A nanobody against a rubrerythrin family protein

The surface covered by this nanobody lay mostly along a helical stretch near the C-terminus of the target, a rubrerythrin family protein from Bacteroidota. It was largely acidic and polar, with a few aromatic and aliphatic side chains. All structures and binding effects described here were computed, and none was measured.

Target sequence: MNNESQVKTAASPANKNTAVKPGNDTGSLRSFFIDGLKDMFWAEKAIIPGLQKLQKLSTCEQLSDAFETHEQQTQKHIARLEKVFQMLGEKAEAKKCKAMEGILKEVDEMVEATPEYSATRDAIAIIAAQKVEHYEIASYGGLVALGHTLGLSQVANMLQKTLDEEEQTDLNLTDIAESHINFEAEQETEPETAAAS

Starting nanobody: QVQLVESGGGLVQAGGSLRLSCAASGSISSIYIMGWYRQAPGKQRELVATIQSNGSTYYADSVKGRFTISRDNAKNTVYLQMNSLKPEDTAVYYCRHSRRQRGGSVPYWGQGTQVTVSS

This is the structural model for those sequences.
């Protein structure tokens, strides 16, 4: 009995020379990945004025320089996302990131609750900035993994570069905080101590 | 795990010098903020000097120009060279390292070494 394998071979879809099959088809995972990129595109743009403000409010020169450097990196992250959209054949559209909007409002509130030109403000600004960084680290980490799952290794590698830069920024901020800022902040007297008479 | 052992303390006359050492287990130069703190009886702990992984140093105003922090990566040791010592420098000196971990850092402290500066 001649086997059905010859029929399978002759009828194999491999002979159709079709365009690349969608990874998850065109299903929900690819749509979520694209939406996630649009979300991060909005978030990266929204972070720029936040970094500029923190840079101006910082009293520690090393911290001010770190915020300025990261603002410049964030501009490159925005440009990198534009190239990613181009590679995917997608429109570079920003989709409002509610999480980052909320985090940035919290950054403003945390910093405003500290004395002007103080080590306490510098210490709190670092913590607030690290909340921004960890949101980005979680988000880019997920997108990198999804990019690889979807077979988009070149895109995933570009997103990995951004992820590495965000992780390094987080580590640098910890080093700056621990050099002297946190200890000096701990030594600062609350402005309201005059009521303790 | 990191263990820190200070040495080099002692009694010295005003104007003299001492060199404190803090030996650490493990690699410290690439990831740690290393520092020296001091506490005199009845006073709050005071930051003396720190050295970052990128080589940047910080000194308290009270010790600038007199104290120098440095490190020897081959020996996993940080030093505090204390010159022109004053009676006000009398304190227990503590070595502190910060080690990175997920989501933050963990401080490690030595047991302290006594420095006494007599007039």
């Amino acid at each position: 009995m001649n086997n059905e394998s010859q029929v399978k071979t002759a009828a194999s879809p491999a002979n159709k020379n079709t365009a690349v099959k969608p990874g998850n088809d065109t299903g929900s995972l690819r749509s979520f990945f694209i939406d996630g990129l649009k979300d991060m595109f909005w978030a990266e743009k929204a972070i720029i004025p936040g970094l500029q403000k923190l840079q101006k409010l910082s009293t520690c020169e090393q911290l001010s320089d770190a915020f300025e450097t990261h603002e410049q990196q964030t501009q490159k992250h925005i440009a990198r996302l534009e190239k990613v959209f181009q590679m995917l054949g997608e429109k570079a559209e920003a989709k409002k990131c509610k999480a980052m909007e909320g985090i940035l409002k919290e950054v403003d509130e945390m910093v405003e609750a500290t004395p002007e030109y103080s080590a306490t403000r510098d210490a709190i600004a670092i913590i607030a900035a690290q909340k921004v960084e960890h949101y980005e680290i979680a988000s880019y980490g997920g997108l990198v993994a999804l990019g690889h799952t979807l077979g988009l290794s070149q895109v995933a590698n570009m997103l990995q570069k951004t992820l590495d830069e965000e992780e390094q920024t987080d580590l640098n901020l910890t080093d700056i905080a621990e050099s002297h800022i946190n200890f000096e902040a701990e030594q600062e007297t609350e402005p309201e101590t005059a009521a303790a008479s | 795990q990191v263990q820190l052992v200070e040495s080099g303390g002692g009694l010295v006359q005003a104007g003299g010098s001492l060199r404190l050492s803090c030996a650490a287990s493990g690699s410290i130069s690439s990831i740690y903020i290393m520092g020296w703190y001091r506490q005199a009886p009845g006073k709050q702990r005071e930051l003396v000097a720190t050295i970052q992984s990128n080589g940047s140093t910080y000194y308290a105003d009270s010790v600038k120009g007199r104290f120098t922090i440095s490190r020897d990566n081959a020996k996993n040791t940080v030093y505090l060279q204390m010159n022109s010592l004053k009676p006000e420098d009398t304190a227990v000196y503590y070595c502190r390292h910060s080690r990175r971990q997920r989501g933050g850092s963990v401080p490690y402290w030595g047991q302290g070494t006594q420095v006494t500066v007599s007039s």

Numbering is sequential along each chain, not by an antibody scheme. Gln62 and residues numbered above 170 belong to the target; all other residues named, and all mutations, belong to the nanobody. The CDR loops faced Gln62 and the stretch from Leu171 to Glu184, while framework residues Tyr37 and Leu47 rested against Phe183. Each variant was made from and compared with the best design so far, the incumbent, initially the starting nanobody.

1. I33N+Q52L+R96K+R100K altered all three CDRs. Ile33 had rested against the target's Asp175 and Glu178, Gln52 had hydrogen-bonded to Gln62, and Arg96 and Arg100 had formed salt bridges with Glu178 and Asp175, respectively. The variant was predicted to bind more weakly, and no reliable binding geometry emerged. The lysines preserved charge, so arginine's shape, the Ile33 packing or the Gln52 bond may have been missed.

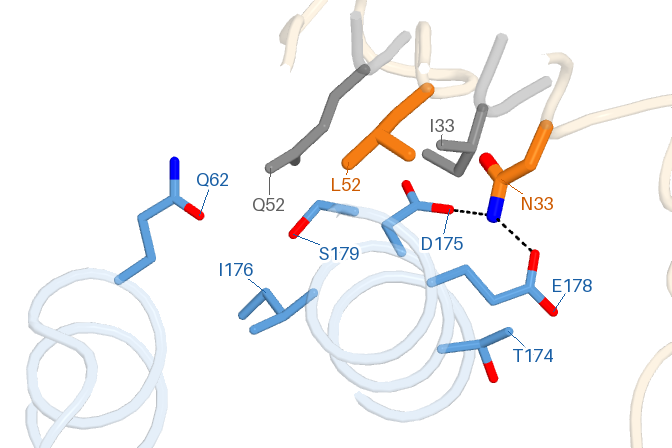
Q52L and I33N near Gln62, Asp175, Glu178 and Ser179, with old side chains gray, new ones orange and target residues blue. Throughout, dashed lines are the polar contacts of just the one model drawn; a bond that most other predictions lack is treated as absent in the text.

2. In T50L+S56Y+R96Q+R100G, both salt-bridging arginines were replaced, along with Thr50, which had hydrogen-bonded to the backbone of the target's Ser179, and Ser56, which had grazed Gln62. Predicted binding was much weaker, and the nanobody could not be placed with confidence. Removing positive charge opposite an acidic helix was a plausible cause, as was losing the threonine hydroxyl.

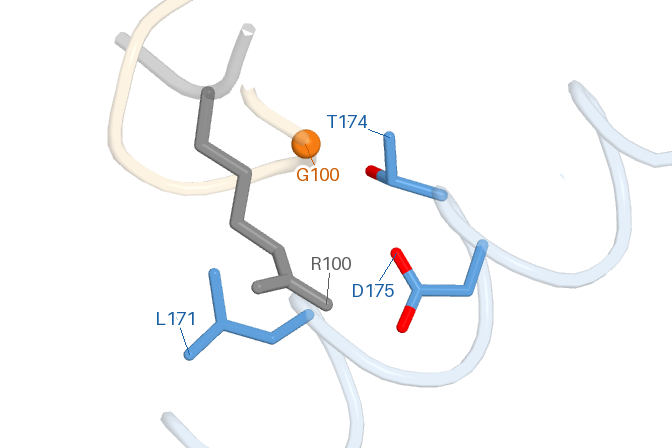
R100G near Leu171, Thr174 and Asp175, with the variant overlaid on the incumbent's pose.

3. Q52H+S53N+Y58T+R100Y changed Gln52, Arg100 and two further CDR2 residues. Ser53 had only brushed the target's Asp175, whereas Tyr58 had lain against His180 and hydrogen-bonded to Glu184. The combination was predicted to be strongly deleterious. Without a dependable model of the complex, and with several polar contacts altered together, no single cause could be assigned.

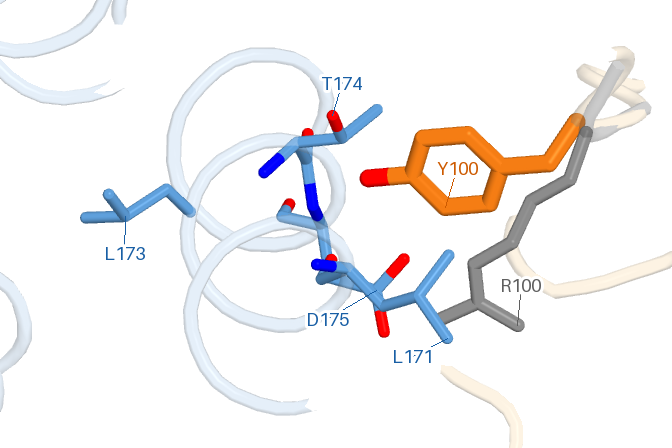
R100Y near Leu171, Thr174 and Asp175, superimposed on the incumbent's pose.

4. T50W+S53D+N54V+S98R replaced Thr50 and Ser53, together with Asn54, which had skimmed the target's Gln62, and Ser98, which had hydrogen-bonded to Glu178. This variant was predicted to bind far more weakly, and its placement was uncertain. Tryptophan may have been too bulky beside Ser179, and the new aspartate may have been repelled by Asp175.

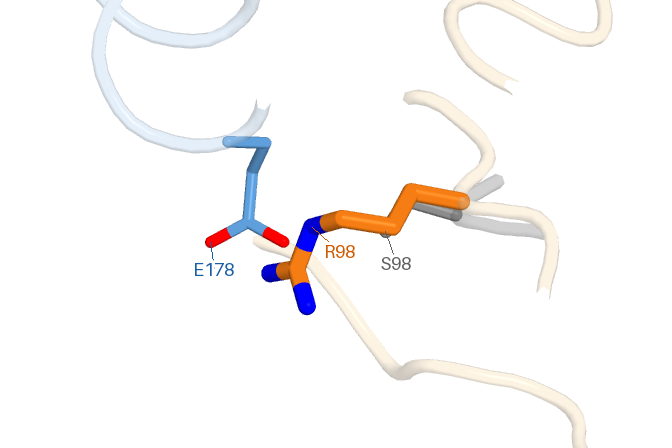
S98R beside Glu178, with the variant laid over the incumbent's pose.

5. Y58Q alone exchanged the tyrosine that had contacted the target's His180 and Glu184 for a flexible amide. Predicted binding became much weaker, with no well-defined complex. Glutamine can donate hydrogen bonds but lacks a broad, rigid face, which suggested that the aromatic ring against His180 was important.

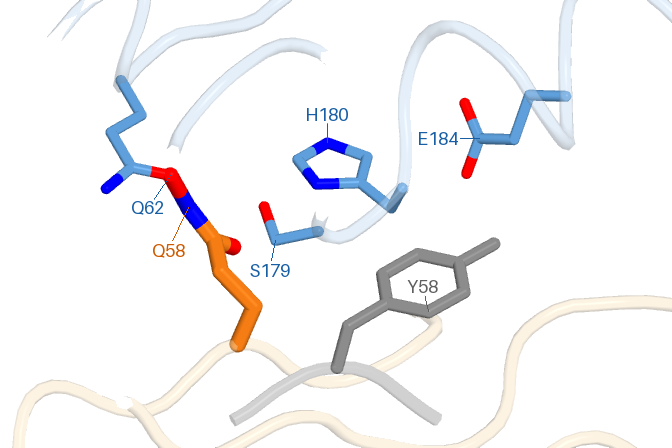
Y58Q near Ser179, His180 and Glu184.

6. Y32S+S56H+Y58W+S105L paired another substitution of Tyr58 with changes at three peripheral positions. Tyr32 had made no persistent contact, Ser56 had grazed the target's Gln62, and Ser105 had scarcely reached Thr174 and Glu178. The variant was predicted to bind much more tightly and became the incumbent, carrying all four mutations forward. Ser32 hydrogen-bonded to Asp175, His56 lay against Gln62, Trp58 covered His180 and Glu184, and Leu105 nestled against Thr174 and Glu178. Ile33 also reached Ser179, although Ser98 no longer held a steady bond to Glu178. Fuller packing probably helped, but the individual contributions were not separated.

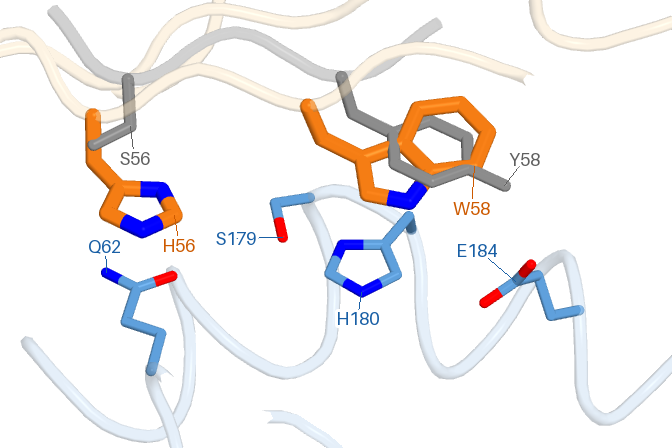
Y58W and S56H near Gln62, His180 and Glu184.

7. S32D+Q52M+N54Q+R100Y changed both residues with polar bonds to the target's Asp175, Ser32 and Arg100, as well as Gln52 and Asn54 beside Gln62. It was predicted to be highly deleterious, and no trustworthy pose was found. Removing a positive charge near Asp175 while adding a negative one probably opposed association.

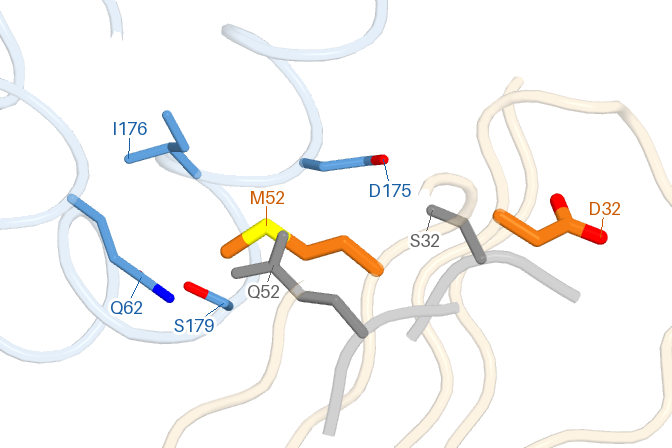
Q52M and S32D near Gln62, Asp175 and Ser179.

8. I33V+H56S+W58Y+R99T shortened Ile33, which had touched the target's Asp175, Glu178 and Ser179, and reverted His56 and Trp58, which had covered Gln62, His180 and Glu184. Arg99 had made no lasting contact. The set was predicted to be neutral and was not kept. Val33 lost Ser179, Ser56 only grazed Gln62 and Thr99 stayed clear of the target, but Tyr58 regained its bond to Glu184. New hydrogen bonds from Ser53 to Asp175 and Ser98 to Glu178, and contact between Gln52 and Asp175, may have compensated. Evidently His56 and Trp58 were not indispensable.

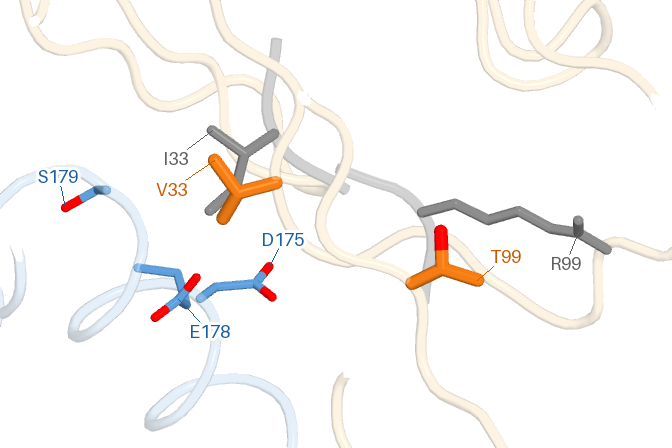
I33V and R99T, with Asp175, Glu178 and Ser179 of the target.

9. S32D+T50S+H56N+L105M altered the hydrogen-bond partners of the target's Asp175 and Ser179, and the side chains resting on Gln62 and on Thr174 and Glu178. Predicted binding was far weaker. Ser50 and Met105 preserved their predecessors' contacts and Gln52 gained one with Asp175, while Asn56 hardly reached Gln62. Asp32 placed a carboxylate close to that of Asp175, making repulsion the likeliest explanation, though it was not tested alone.

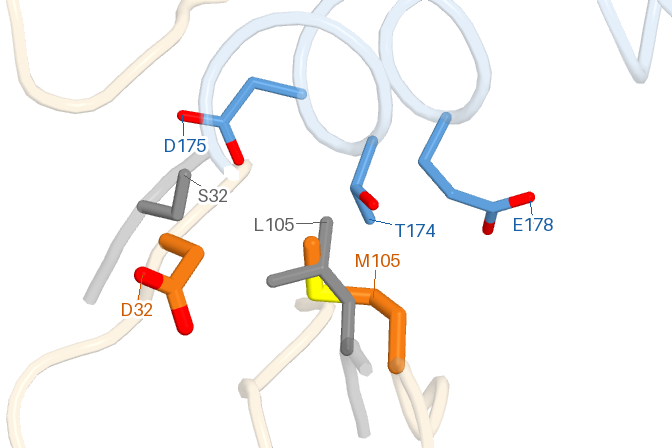
L105M and S32D near Thr174, Asp175 and Glu178.

10. I33D+T50G+Q52Y+N54Y replaced the three residues in contact with the target's Ser179, plus Asn54 near Gln62. The variant was predicted to bind much more weakly and had no credible docked arrangement. An aspartate facing Asp175 and Glu178 would be expected to repel both, and glycine could not offer the hydroxyl of Thr50.

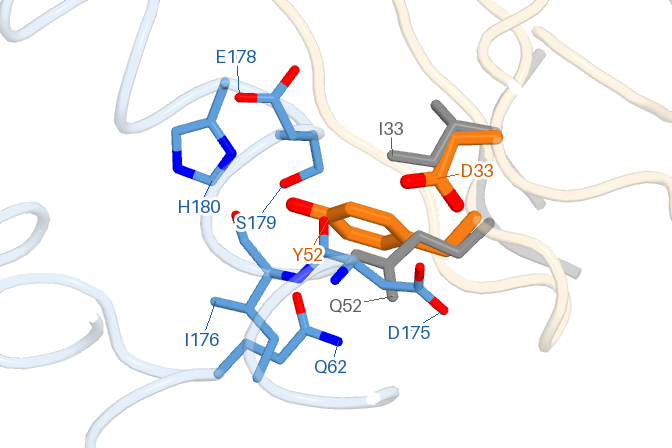
I33D and Q52Y near Gln62, Asp175, Glu178 and Ser179, overlaid on the incumbent's pose.

11. S32R+H56F+R100P+L105F removed Arg100, which had contacted the target's Leu171 and Asp175, and put an arginine in place of Ser32, also bonded to Asp175. Phenylalanines replaced His56 at Gln62 and Leu105 at Thr174 and Glu178. These mutations were predicted to be markedly deleterious. Both phenylalanines kept the earlier contacts, and Arg32 formed a salt bridge with Asp175 and a hydrogen bond to Asn172, but Pro100 made no stable contact. A bridge from elsewhere apparently did not replace Arg100, although proline might also have distorted CDR3.

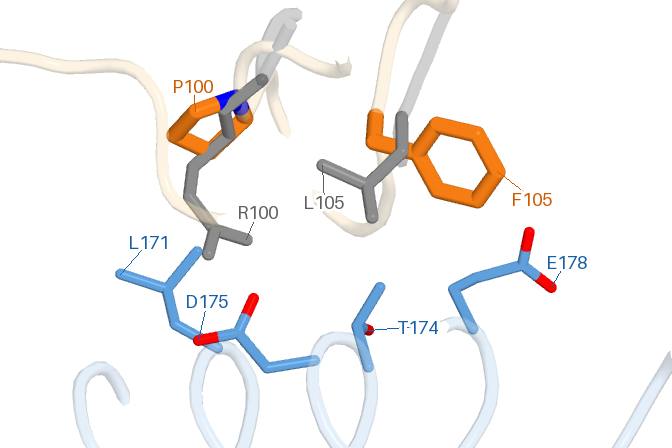
L105F and R100P near Leu171, Thr174, Asp175 and Glu178.

12. I33L+T50W+H56Q+L105R changed Ile33 and Leu105, which had both touched the target's Glu178, Thr50 at the Ser179 backbone, and His56 at Gln62. Much weaker binding was predicted, with the nanobody's position unresolved. As in variant 4, tryptophan at position 50 may have crowded the helix, obscuring any effect of the added arginine.

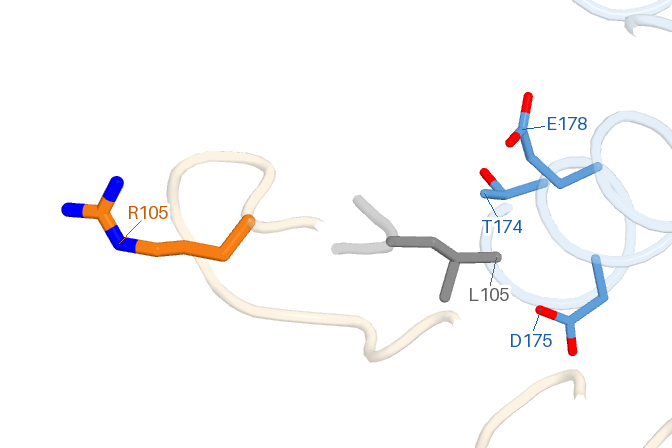
L105R near Thr174, Asp175 and Glu178, superimposed on the incumbent's pose.

13. S98L replaced a CDR3 serine that had no steady contact in the incumbent. The variant was predicted to bind more tightly and became the new incumbent. Leu98 rested against the target's Glu178. Glutamate has an aliphatic stem beneath its charged tip, and covering that stem probably offered more than an unreliable hydrogen bond.

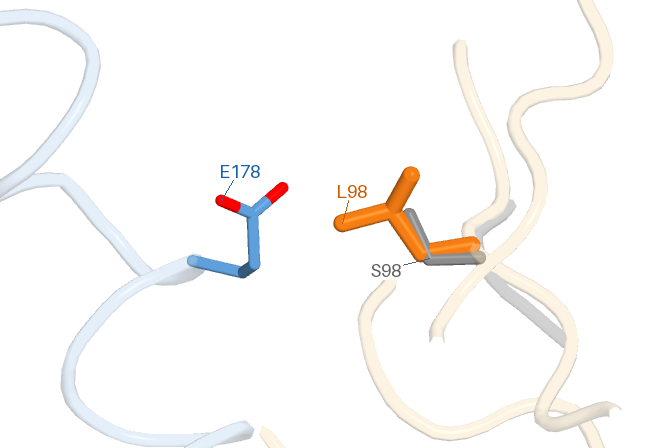
S98L beside Glu178.

14. W58F reduced the ring system that had spanned the target's His180 and Glu184. Predicted binding was substantially weaker. Phe58 still met His180 but lost Glu184. Tryptophan had reached that glutamate through its size and tyrosine through its hydroxyl, so aromatic character alone appeared insufficient.

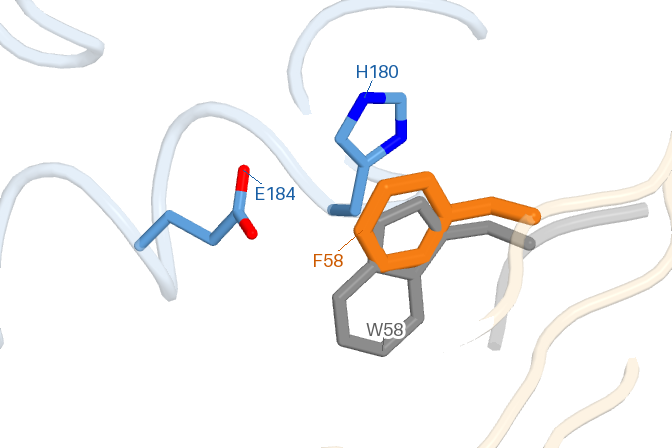
W58F near His180 and Glu184.

15. L98M exchanged the leucine against the target's Glu178 for an unbranched side chain. The mutation was predicted to be neutral, and leucine was retained. Met98 made the same contact, suggesting that nonpolar bulk mattered more than exact shape. The bond from Ser32 to Asp175 disappeared without evident cost.

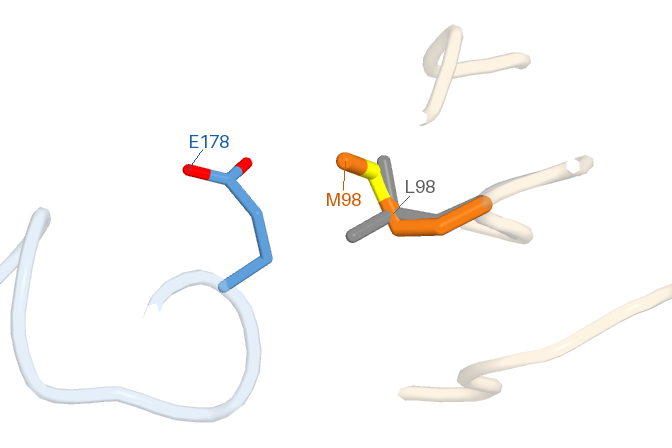
L98M beside Glu178.

16. S32T added a methyl group to the serine that had hydrogen-bonded to the target's Asp175. Predicted binding was essentially unchanged, and serine stayed. Thr32 made only glancing contact with Asp175, another indication that this hydrogen bond contributed little.

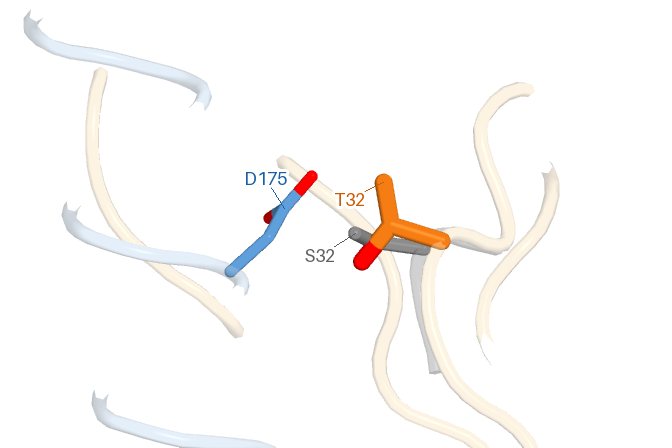
S32T beside Asp175.

17. R100G removed the side chain that had lain against the target's Leu171 and formed a salt bridge with Asp175. This variant was predicted to bind far more weakly. Gly100 made no lasting contact, and Ser32 also lost its bond to Asp175. Since variants 15 and 16 had tolerated that second loss, the arginine's charge and packing were the more probable cause, perhaps compounded by a more flexible loop.

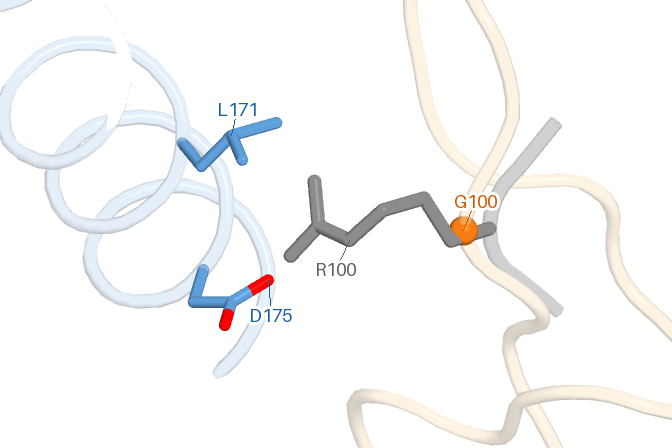
R100G near Leu171 and Asp175.

The best design overall was variant 13, which differed from the start by Y32S+S56H+Y58W+S98L+S105L. It was predicted to bind much more tightly than the starting nanobody, and its interface was modelled with moderate confidence.

Final nanobody: QVQLVESGGGLVQAGGSLRLSCAASGSISSISIMGWYRQAPGKQRELVATIQSNGHTWYADSVKGRFTISRDNAKNTVYLQMNSLKPEDTAVYYCRHLRRQRGGLVPYWGQGTQVTVSS

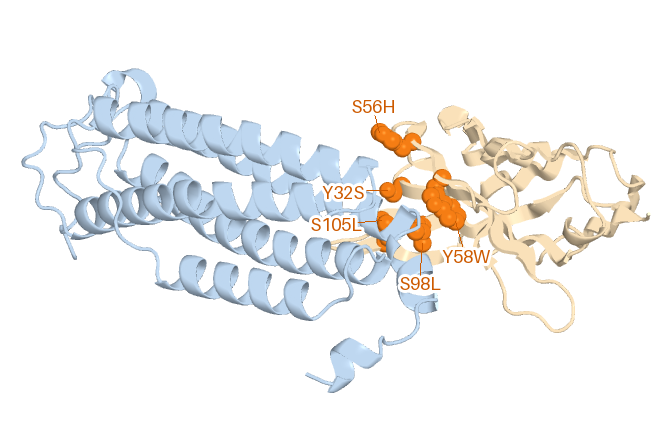
The final complex, with the target pale blue, the nanobody pale orange and side chains that differ from the start shown as orange spheres.

The predictions favored a binder that combined positive charge with close packing along the acidic helix. Single mutations gave the clearest preferences: arginine at position 100, against the target's Leu171 and Asp175; a large aromatic residue at 58 that reached both His180 and Glu184, meaning tryptophan or probably tyrosine; and leucine or methionine at 98, against Glu178. Position 32 accepted serine or threonine.

Support for the other positions was less direct. The best design had aliphatic side chains at 33 and 105 along the helix, a small hydroxyl-bearing residue at 50 for the Ser179 backbone, Gln52 and His56 at the target's Gln62, and Tyr37 and Leu47 against Phe183. The predictions argued against removing Arg100 and against phenylalanine or glutamine at 58. On the evidence of combined mutations only, they also disfavored bulky residues at 50 and acidic residues at 32, 33 or 53, near the target's carboxylates.